The surface our binder covers is built mostly from helices, with a short stretch of loop among them, and it mixes nonpolar side chains with acidic and basic ones. It belongs to an HD domain-containing protein from Actinomycetes, and the binder is a nanobody of 113 residues. Every structure you meet here is modelled, and every statement about binding is a prediction drawn from those models rather than a measurement.

Here is the target: MAKQAATLTDVLGHDADLVTASAWLHDIGYSPALAETGFHPLDGARYLRRVERADERLCSLVAHHSGAMVEAEERGMLDELTGEFPLPDPELLSALTYSDMTTGPDGTHLPVERRLSEILERYAPGDLVHRAVTRSRPDLVKAVRSVEARESALRRPAGRTTRSADVGRGRSL

And here is the starting nanobody: QVQLQESGGGLVQPGGSLRLSCAASGTLENIQYLGWYRQAPGKERELVASISSGGSTYYAESVEGRFTISRDNVKNTLYLQMNSLKPEDTAMYYCRDYGSNSWGQGTQVTVSS

Here is the predicted structure of the unmutated complex.
């Protein structure tokens, strides 16, 4: 997943290092030494803030990674999460989501649909995580697609301008 | 700096309907999550419904099947359609933008016979 975040340097500019770090650190809250609530985005972000005194933007990316707000709603922890960690810049959060949702457990690249299926297979349909991932699917797919579209636009062959910063031409968008 | 303004509250009989609106203004880049909260007299503010920019919705159990949250991303307006209203739905209703942690001033809904 960090490899996917690192390949987005052209999309992220100077924030690529921040997203790469968050990709490496987003699951540290699963560590038994760090686990306080059992909600790993919050536990990891608290550790980074309190012990490592990490950049607040990094902490917020870890706190909110990959649909964390929806899982927090299912856990009854939404106000705790959002009261402690602001939502990060949506472009940075989308890049982190892309990295997480296109990397399989063995580190290989997967399409987002395969990645979501892999996650959902680990949990029974009534399980809290299964419900949260199911509810998050539209947001997760949207985030991945937005990054894919930006990458595709940067590699577009000469002769068409929909420019990465653009785009007029009488289209309604 | 997102500013939120609710409207559409009022007095309604049990079984009636109301539609709340929340207009967002100010710095509107990437409003990702919006929610409706309510606060009845003497109670804590509680989440009623939320909606993401991707259309993921959540409803409190007490309102599921009766209330519908929706959003218009072009107008940056959040809606709450409230049907089959009950006296226990009486509260001040607030709109929240989670990204800026902004709240509106609220609109009163009163359900009484």
């Amino acid at each position: 997943m960090a490899k996917q975040a690192a390949t987005l340097t052209d999309v992220l500019g100077h924030d690529a290092d921040l997203v790469t770090a968050s990709a490496w650190l987003h699951d540290i809250g699963y560590s038994p030494a760090l686990a306080e609530t059992g909600f790993h985005p919050l536990d990891g972000a608290r550790y980074l803030r309190r012990v490592e005194r990490a950049d607040e933007r990094l902490c917020s990316l870890v706190a909110h990674h990959s649909g964390a707000m929806v899982e927090a709603e299912e856990r009854g922890m939404l106000d705790e999460l959002t009261g402690e960690f602001p939502l990060p810049d949506p472009e940075l959060l989308s890049a982190l989501t892309y990295s997480d949702m296109t990397t399989g457990p063995d580190g290989t690249h997967l399409p987002v649909e395969r990645r979501l299926s892999e996650i959902l297979e680990r949990y029974a349909p009534g399980d809290l995580v299964h419900r949260a991932v199911t509810r998050s699917r539209p947001d997760l797919v949207k985030a991945v697609r937005s990054v894919e579209a930006r990458e595709s636009a940067l590699r577009r062959p000469a002769g068409r301008t929909t420019r990465s910063a653009d785009v007029g031409r009488g289209r309604s968008l | 700096q997102v500013q939120l303004q609710e409207s559409g509250g009022g007095l309604v009989q049990p079984g009636g309907s109301l539609r709340l609106s929340c207009a967002a203004s100010g710095t509107l880049e990437n409003i990702q999550y919006l929610g409706w909260y309510r606060q009845a007299p003497g109670k804590e503010r509680e989440l009623v419904a939320s909606i993401s920019s991707g259309g993921s919705t959540y409803y409190a159990e007490s309102v599921e099947g009766r209330f519908t949250i929706s959003r218009d991303n072009v107008k940056n307006t959040l809606y709450l359609q409230m049907n089959s209203l009950k006296p226990e739905d009486t509260a001040m209703y607030y709109c929240r933008d989670y990204g800026s942690n902004s709240w509106g001033q609220g609109t009163q809904v009163t359900v009484s016979s």

We number residues sequentially along each chain, without an antibody numbering scheme. Each variant is compared with the parent sequence, meaning the best design up to that point.

We begin in the binder's CDR2 with Tyr58→Asp. The tyrosine rests against the target's Glu73 and Arg135. This substitution is predicted to be damaging. The model finds no convincing placement for the variant, so we have no new contacts to read, but a negative charge beside Glu73 is plausibly unwelcome.

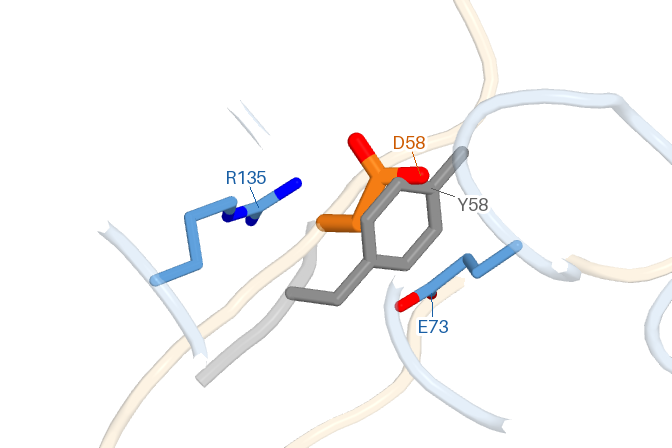
Tyr58→Asp near the target's Glu73 and Arg135, with the old side chain gray, the new one orange and target residues blue, as in all the close-ups. Only one of the repeated predictions is pictured each time, with dashes for its possible hydrogen bonds; some don't hold up in repeat predictions, and the text doesn't count them.

The next variant pairs Ser50→Phe in CDR2 with Tyr98→Pro in CDR3. The serine hydrogen-bonds to the target's Glu73, and the tyrosine lies on its Met69 and Leu78. Predicted binding is weaker, and again no reliable pose emerges. Phenylalanine cannot supply the serine's hydrogen bond, while proline removes an aromatic ring and constrains the backbone. Either could be responsible.

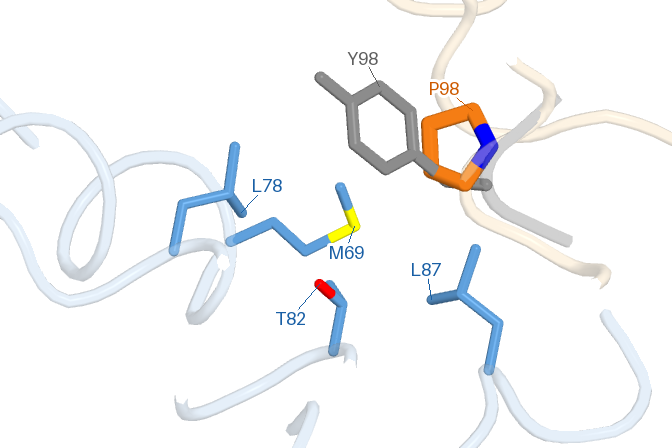
Tyr98→Pro, laid onto the parent's pose, with the target's Met69, Leu78, Thr82 and Leu87.

Now take Ser56→His in CDR2, where the serine makes a hydrogen bond to the backbone of the target's Arg135. This variant is less likely to bind, by the model. Its placement is uncertain, so we can only suspect that the ring fits poorly where a small hydroxyl reaches the backbone.

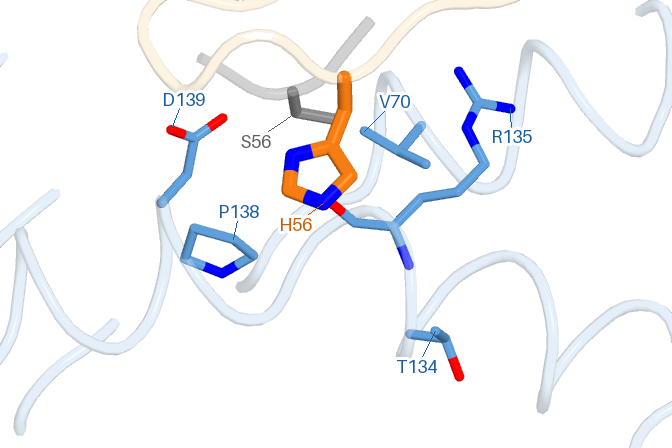
Ser56→His among the target's Thr134, Arg135, Pro138 and Asp139.

Still working from the starting sequence, we combine Tyr58→Lys with Tyr98→Phe. The first tyrosine touches the target's Glu73 and Arg135, the second its Met69 and Leu78. The variant is predicted to bind far more tightly, and it becomes the parent sequence. Lys58 stays against Glu73 and forms a salt bridge with the target's Glu74, while Phe98 sits on its Leu78 and Thr82. Other contacts shift too: the hydrogen bond to the target's Asp139 passes from the binder's Ser52 to Ser53. A positive charge facing two glutamates makes sense, and fits the aspartate result, but we cannot divide the credit between the two substitutions.

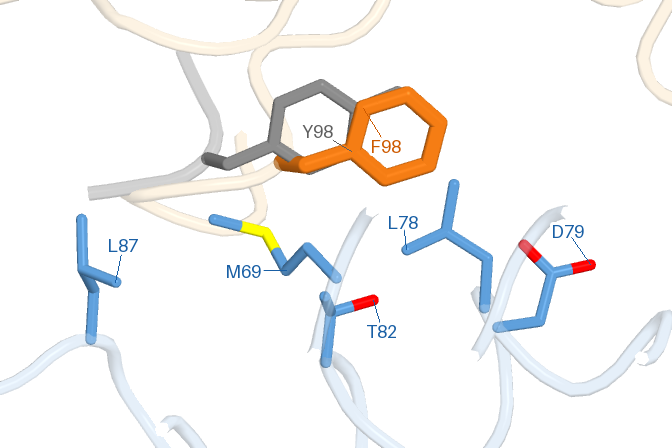
Tyr98→Phe with the target's Met69, Leu78, Asp79, Thr82 and Leu87.

We move to CDR1 for Tyr33→Met. In the current parent, this tyrosine contacts the target's Met69 and Val70 and hydrogen-bonds to its Glu73. The substitution is predicted to be advantageous, and we carry it forward. Methionine gives up the hydrogen bond but keeps both nonpolar contacts and adds the target's Leu78, while the binder's Asn30 gains contact with the target's Pro90. A flexible, greasy chain probably follows this patch better than a rigid ring.

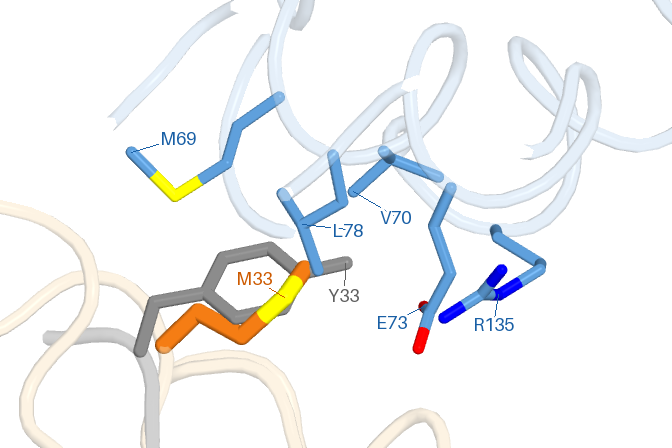
Tyr33→Met beside the target's Met69, Val70, Glu73 and Leu78.

Back in CDR2, consider Ser52→Asn together with Ser56→Arg. Ser52 only grazes the target's Asp139, and Ser56 lies against its Arg135 and hydrogen-bonds to it. The pair is predicted to diminish binding. Asn52 finds a hydrogen bond to the Arg135 backbone, but Arg56 merely leans on Arg135, without the serine's bond. Bringing two positive charges together may be part of the cost.

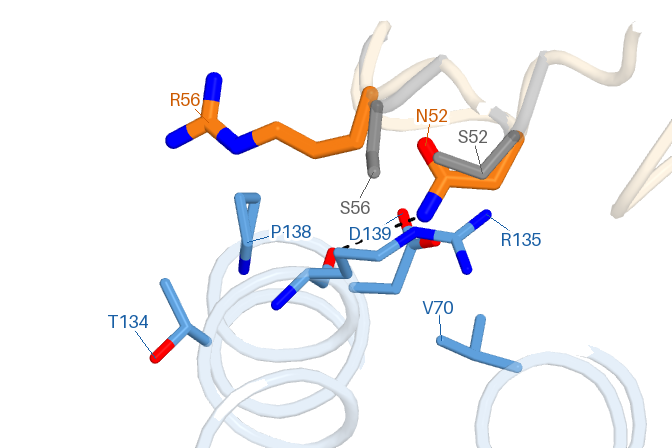
Ser52→Asn and Ser56→Arg with the target's Thr134, Arg135, Pro138 and Asp139.

In the same loop we have Gly54→Arg. The glycine uses its backbone to hydrogen-bond to the target's Asp139. This variant is predicted to bind more weakly. The nanobody adopts a different pose, with Arg54 against the target's Tyr47 and Val51. That suggests arginine is poorly accommodated in the original arrangement, though the contacts do not tell us why.

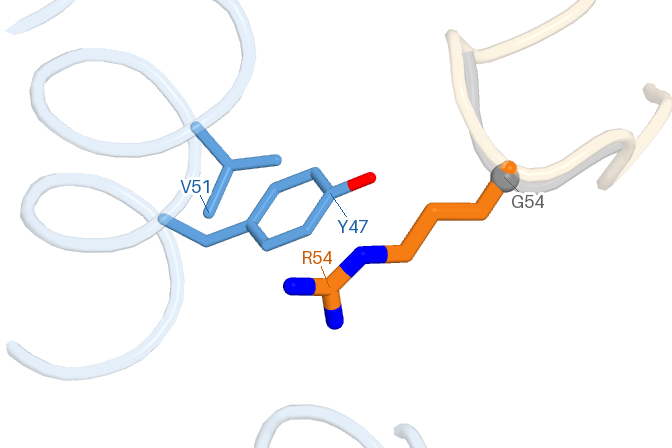
Gly54→Arg near the target's Tyr47 and Val51, with the parent laid onto the new pose.

What about Gly99→Ala in CDR3? Here the glycine and the target's Leu87 share a hydrogen bond, backbone to backbone. Predicted binding is much weaker. Alanine still touches Leu87, but the bond is gone. The likely explanation is that even one methyl group prevents the close approach, or the backbone shape, that the bond requires.

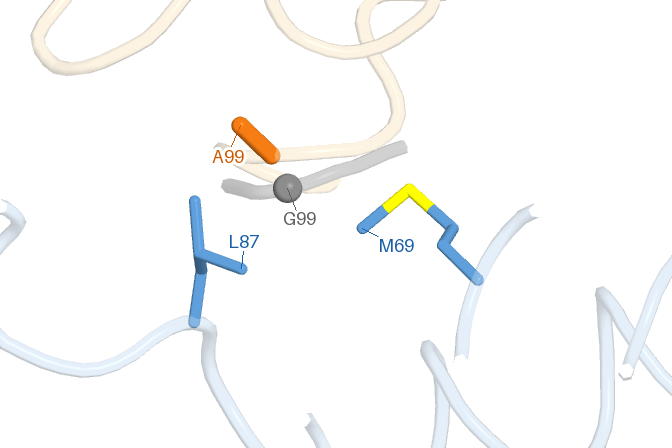
Gly99→Ala with the target's Met69 and Leu87.

Next come Asn30→Val in CDR1 and Ser56→Gln in CDR2. The asparagine rests on the target's Pro90, and the serine is hydrogen-bonded to its Arg135. Together they are predicted to be severely damaging. Val30 keeps the Pro90 contact, and Gln56 touches Arg135 without bonding to it, while the binder's Ser52 gains a hydrogen bond to the target's Asp139. Once more a larger residue at 56 accompanies a loss, but these modest contact changes hardly explain its size.

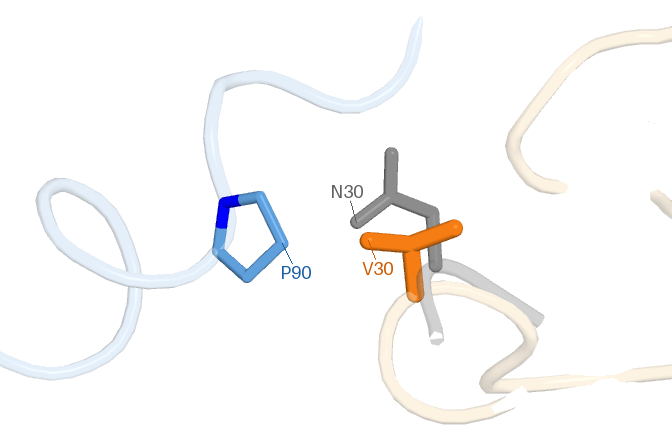
Asn30→Val next to the target's Pro90.

Within CDR1, we now combine Gln32→Gly and Met33→Phe. The glutamine lies against the target's Leu87, and the methionine covers its Met69, Val70 and Leu78. By the model, this variant is far less likely to bind. Gly32 has no lasting contact, whereas Phe33 keeps the methionine's partners and adds the target's Glu73. The cause may be the lost Leu87 contact, a floppier loop, or the return of a rigid ring at 33.

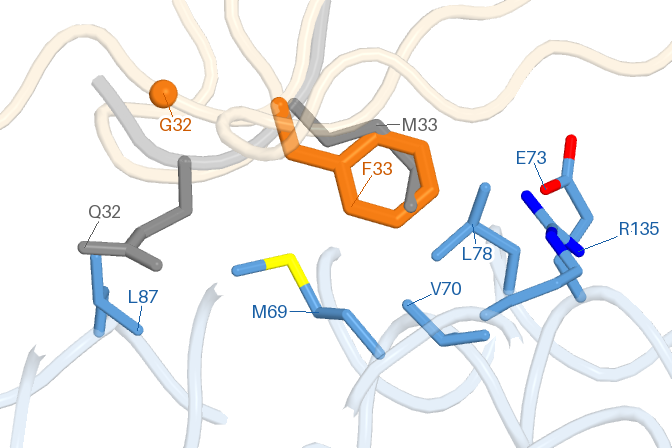
Gln32→Gly and Met33→Phe with the target's Met69, Val70, Glu73, Leu78 and Leu87.

Another variant joins Ile31→Phe in CDR1 to Gly54→Gln in CDR2. The isoleucine makes no consistent contact, and the glycine has its backbone bond to the target's Asp139. The combination is predicted to boost binding, so both substitutions enter the parent sequence. Phe31 nestles among the target's Leu87, Leu93, Ser94 and Ala143. Gln54 keeps the backbone bond and lies along the target's Pro138, Asp139 and Lys142. Around them, the binder's Glu29 replaces Asn30 on the target's Pro90, Gln32 leaves Leu87, and Ser52 bonds to Asp139. Filling a largely nonpolar patch and extending a polar contact could both help, but neither is tested alone.

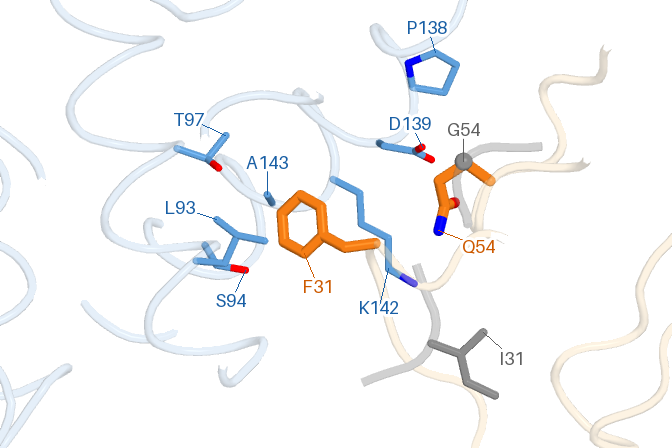
Ile31→Phe and Gly54→Gln near the target's Leu93, Ser94, Pro138, Asp139, Lys142 and Ala143, with the previous parent laid onto the new pose.

From this parent we try Asn30→His in CDR1 with Asn101→Tyr in CDR3. Asn30 now touches the target's Lys142, and Asn101 just brushes its Thr82 and Gly83. The variant is predicted to bind far more weakly. The pose changes, leaving His30 without a stable partner and Tyr101 resting on the target's Asp55, with a hydrogen bond. That new bond probably comes at the expense of the earlier fit, though we cannot say which substitution drives the move.

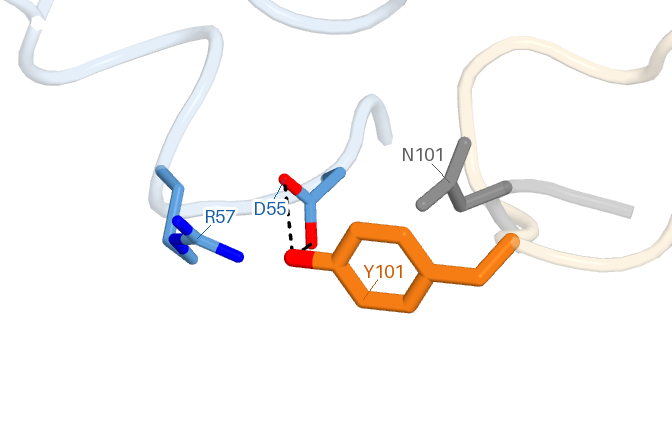
Asn101→Tyr near the target's Asp55 and Arg57, with the parent laid onto the new pose.

Now look at Gln54→Leu on its own. The glutamine contacts the target's Pro138, Asp139 and Lys142, and its backbone bonds to Asp139. Predicted binding is weaker. Leucine touches the same residues but loses the hydrogen bond. A polar side chain seems better suited to these charged neighbours, and may help keep the backbone in position.

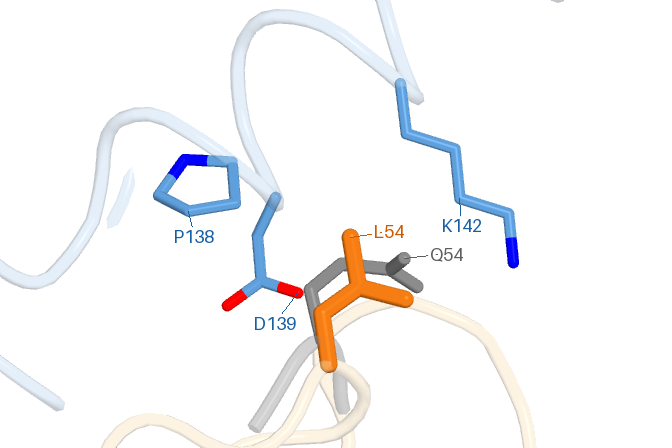
Gln54→Leu against the target's Pro138, Asp139 and Lys142.

In CDR3, Gly99→Thr replaces the glycine whose backbone pairs with that of the target's Leu87. The substitution is predicted to diminish binding sharply. Like alanine, threonine touches Leu87 and loses the bond, and a new backbone hydrogen bond from the binder's Ser53 to the target's Asp139 does not compensate. Both results suggest that a side chain here gets in the way.

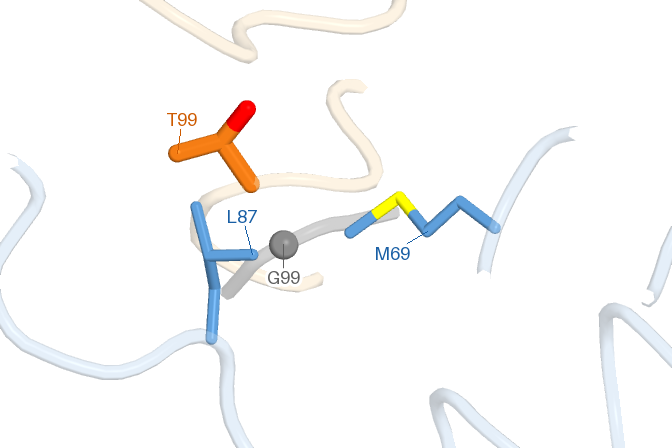
Gly99→Thr with the target's Met69 and Leu87.

With Ser50→Tyr, we change the CDR2 serine that hydrogen-bonds to the target's Glu73. This is predicted to be highly damaging, and the model cannot place the nanobody with confidence. Tyrosine has a hydroxyl too, but carries it much farther out. Taken with the earlier phenylalanine variant, this points to too little room for a ring.

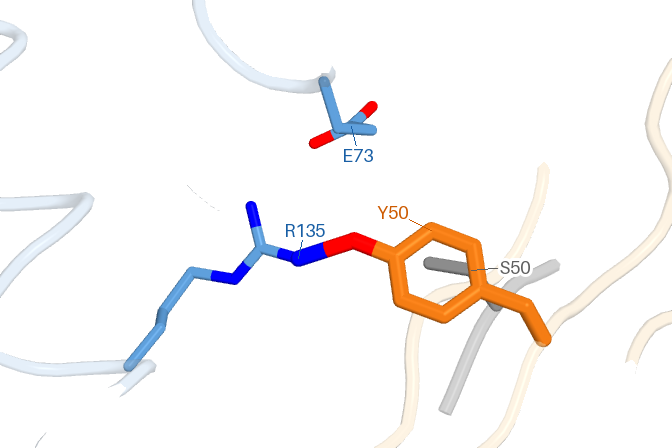
Ser50→Tyr near the target's Glu73 and Arg135.

We turn to Phe31→Lys in CDR1 with Ser53→Met in CDR2. The phenylalanine sits among the target's Leu87, Leu93, Ser94 and Ala143, and the serine hydrogen-bonds to its Asp139. The variant is less likely to bind, by the model. Lys31 finds no regular partner, and Met53 only skims Asp139. The binder's Gln32 returns to Leu87, while its Glu29 leaves the target's Pro90. Both substitutions plausibly cost something, since a charge suits a nonpolar patch poorly and methionine lacks the serine's hydroxyl.

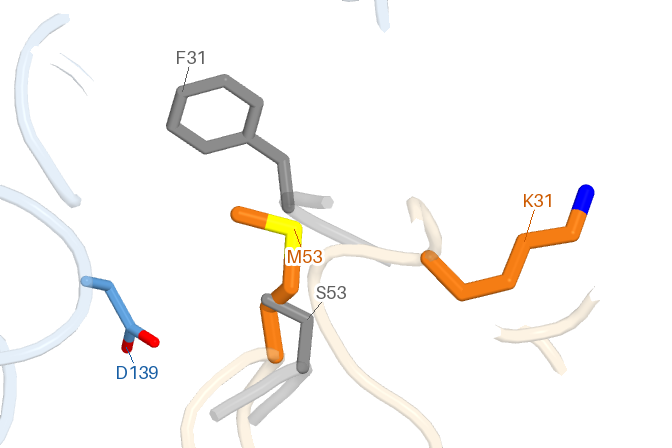
Phe31→Lys and Ser53→Met with the target's Asp139, the parent being laid onto the new pose.

That leaves as our best design the one carrying Ile31→Phe, Tyr33→Met, Gly54→Gln, Tyr58→Lys and Tyr98→Phe. It is predicted to bind far more tightly than the starting nanobody, and its interface is modelled with confidence.

Here is its sequence: QVQLQESGGGLVQPGGSLRLSCAASGTLENFQMLGWYRQAPGKERELVASISSQGSTKYAESVEGRFTISRDNVKNTLYLQMNSLKPEDTAMYYCRDFGSNSWGQGTQVTVSS

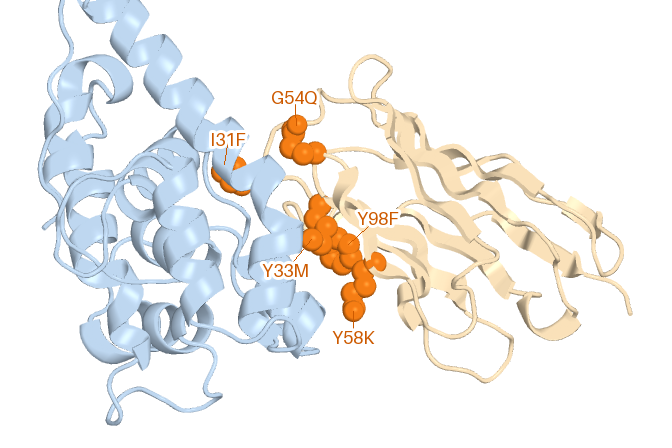
The whole final complex, with the target pale blue, the binder pale orange and the side chains that differ from the start as orange spheres.

So what does this target want? The predictions favor nonpolar side chains on its greasy patches: the binder's Phe31 by the target's Leu87, Leu93 and Ala143, a flexible Met33 across Met69, Val70 and Leu78, and Phe98 on Met69, Leu78 and Thr82. They favor positive charges opposite its acids, with the binder's Lys58 meeting Glu74 and its Arg96 meeting Asp79. Framework Tyr37 also hydrogen-bonds to Asp79, although neither it nor Arg96 is varied here.

They also favor small hydrogen-bonding residues in CDR2, with Ser50 facing the target's Glu73, Ser52 and Ser53 facing Asp139, and Ser56 facing Arg135, alongside a polar Gln54. In CDR3 they favor Gly99, for its backbone bond to the target's Leu87. Remembering that several substitutions are seen only in pairs, the things to avoid in the binder are a side chain at 99, rings at 50, larger residues at 56, an acid at 58, arginine or leucine at 54, and probably a charge at 31.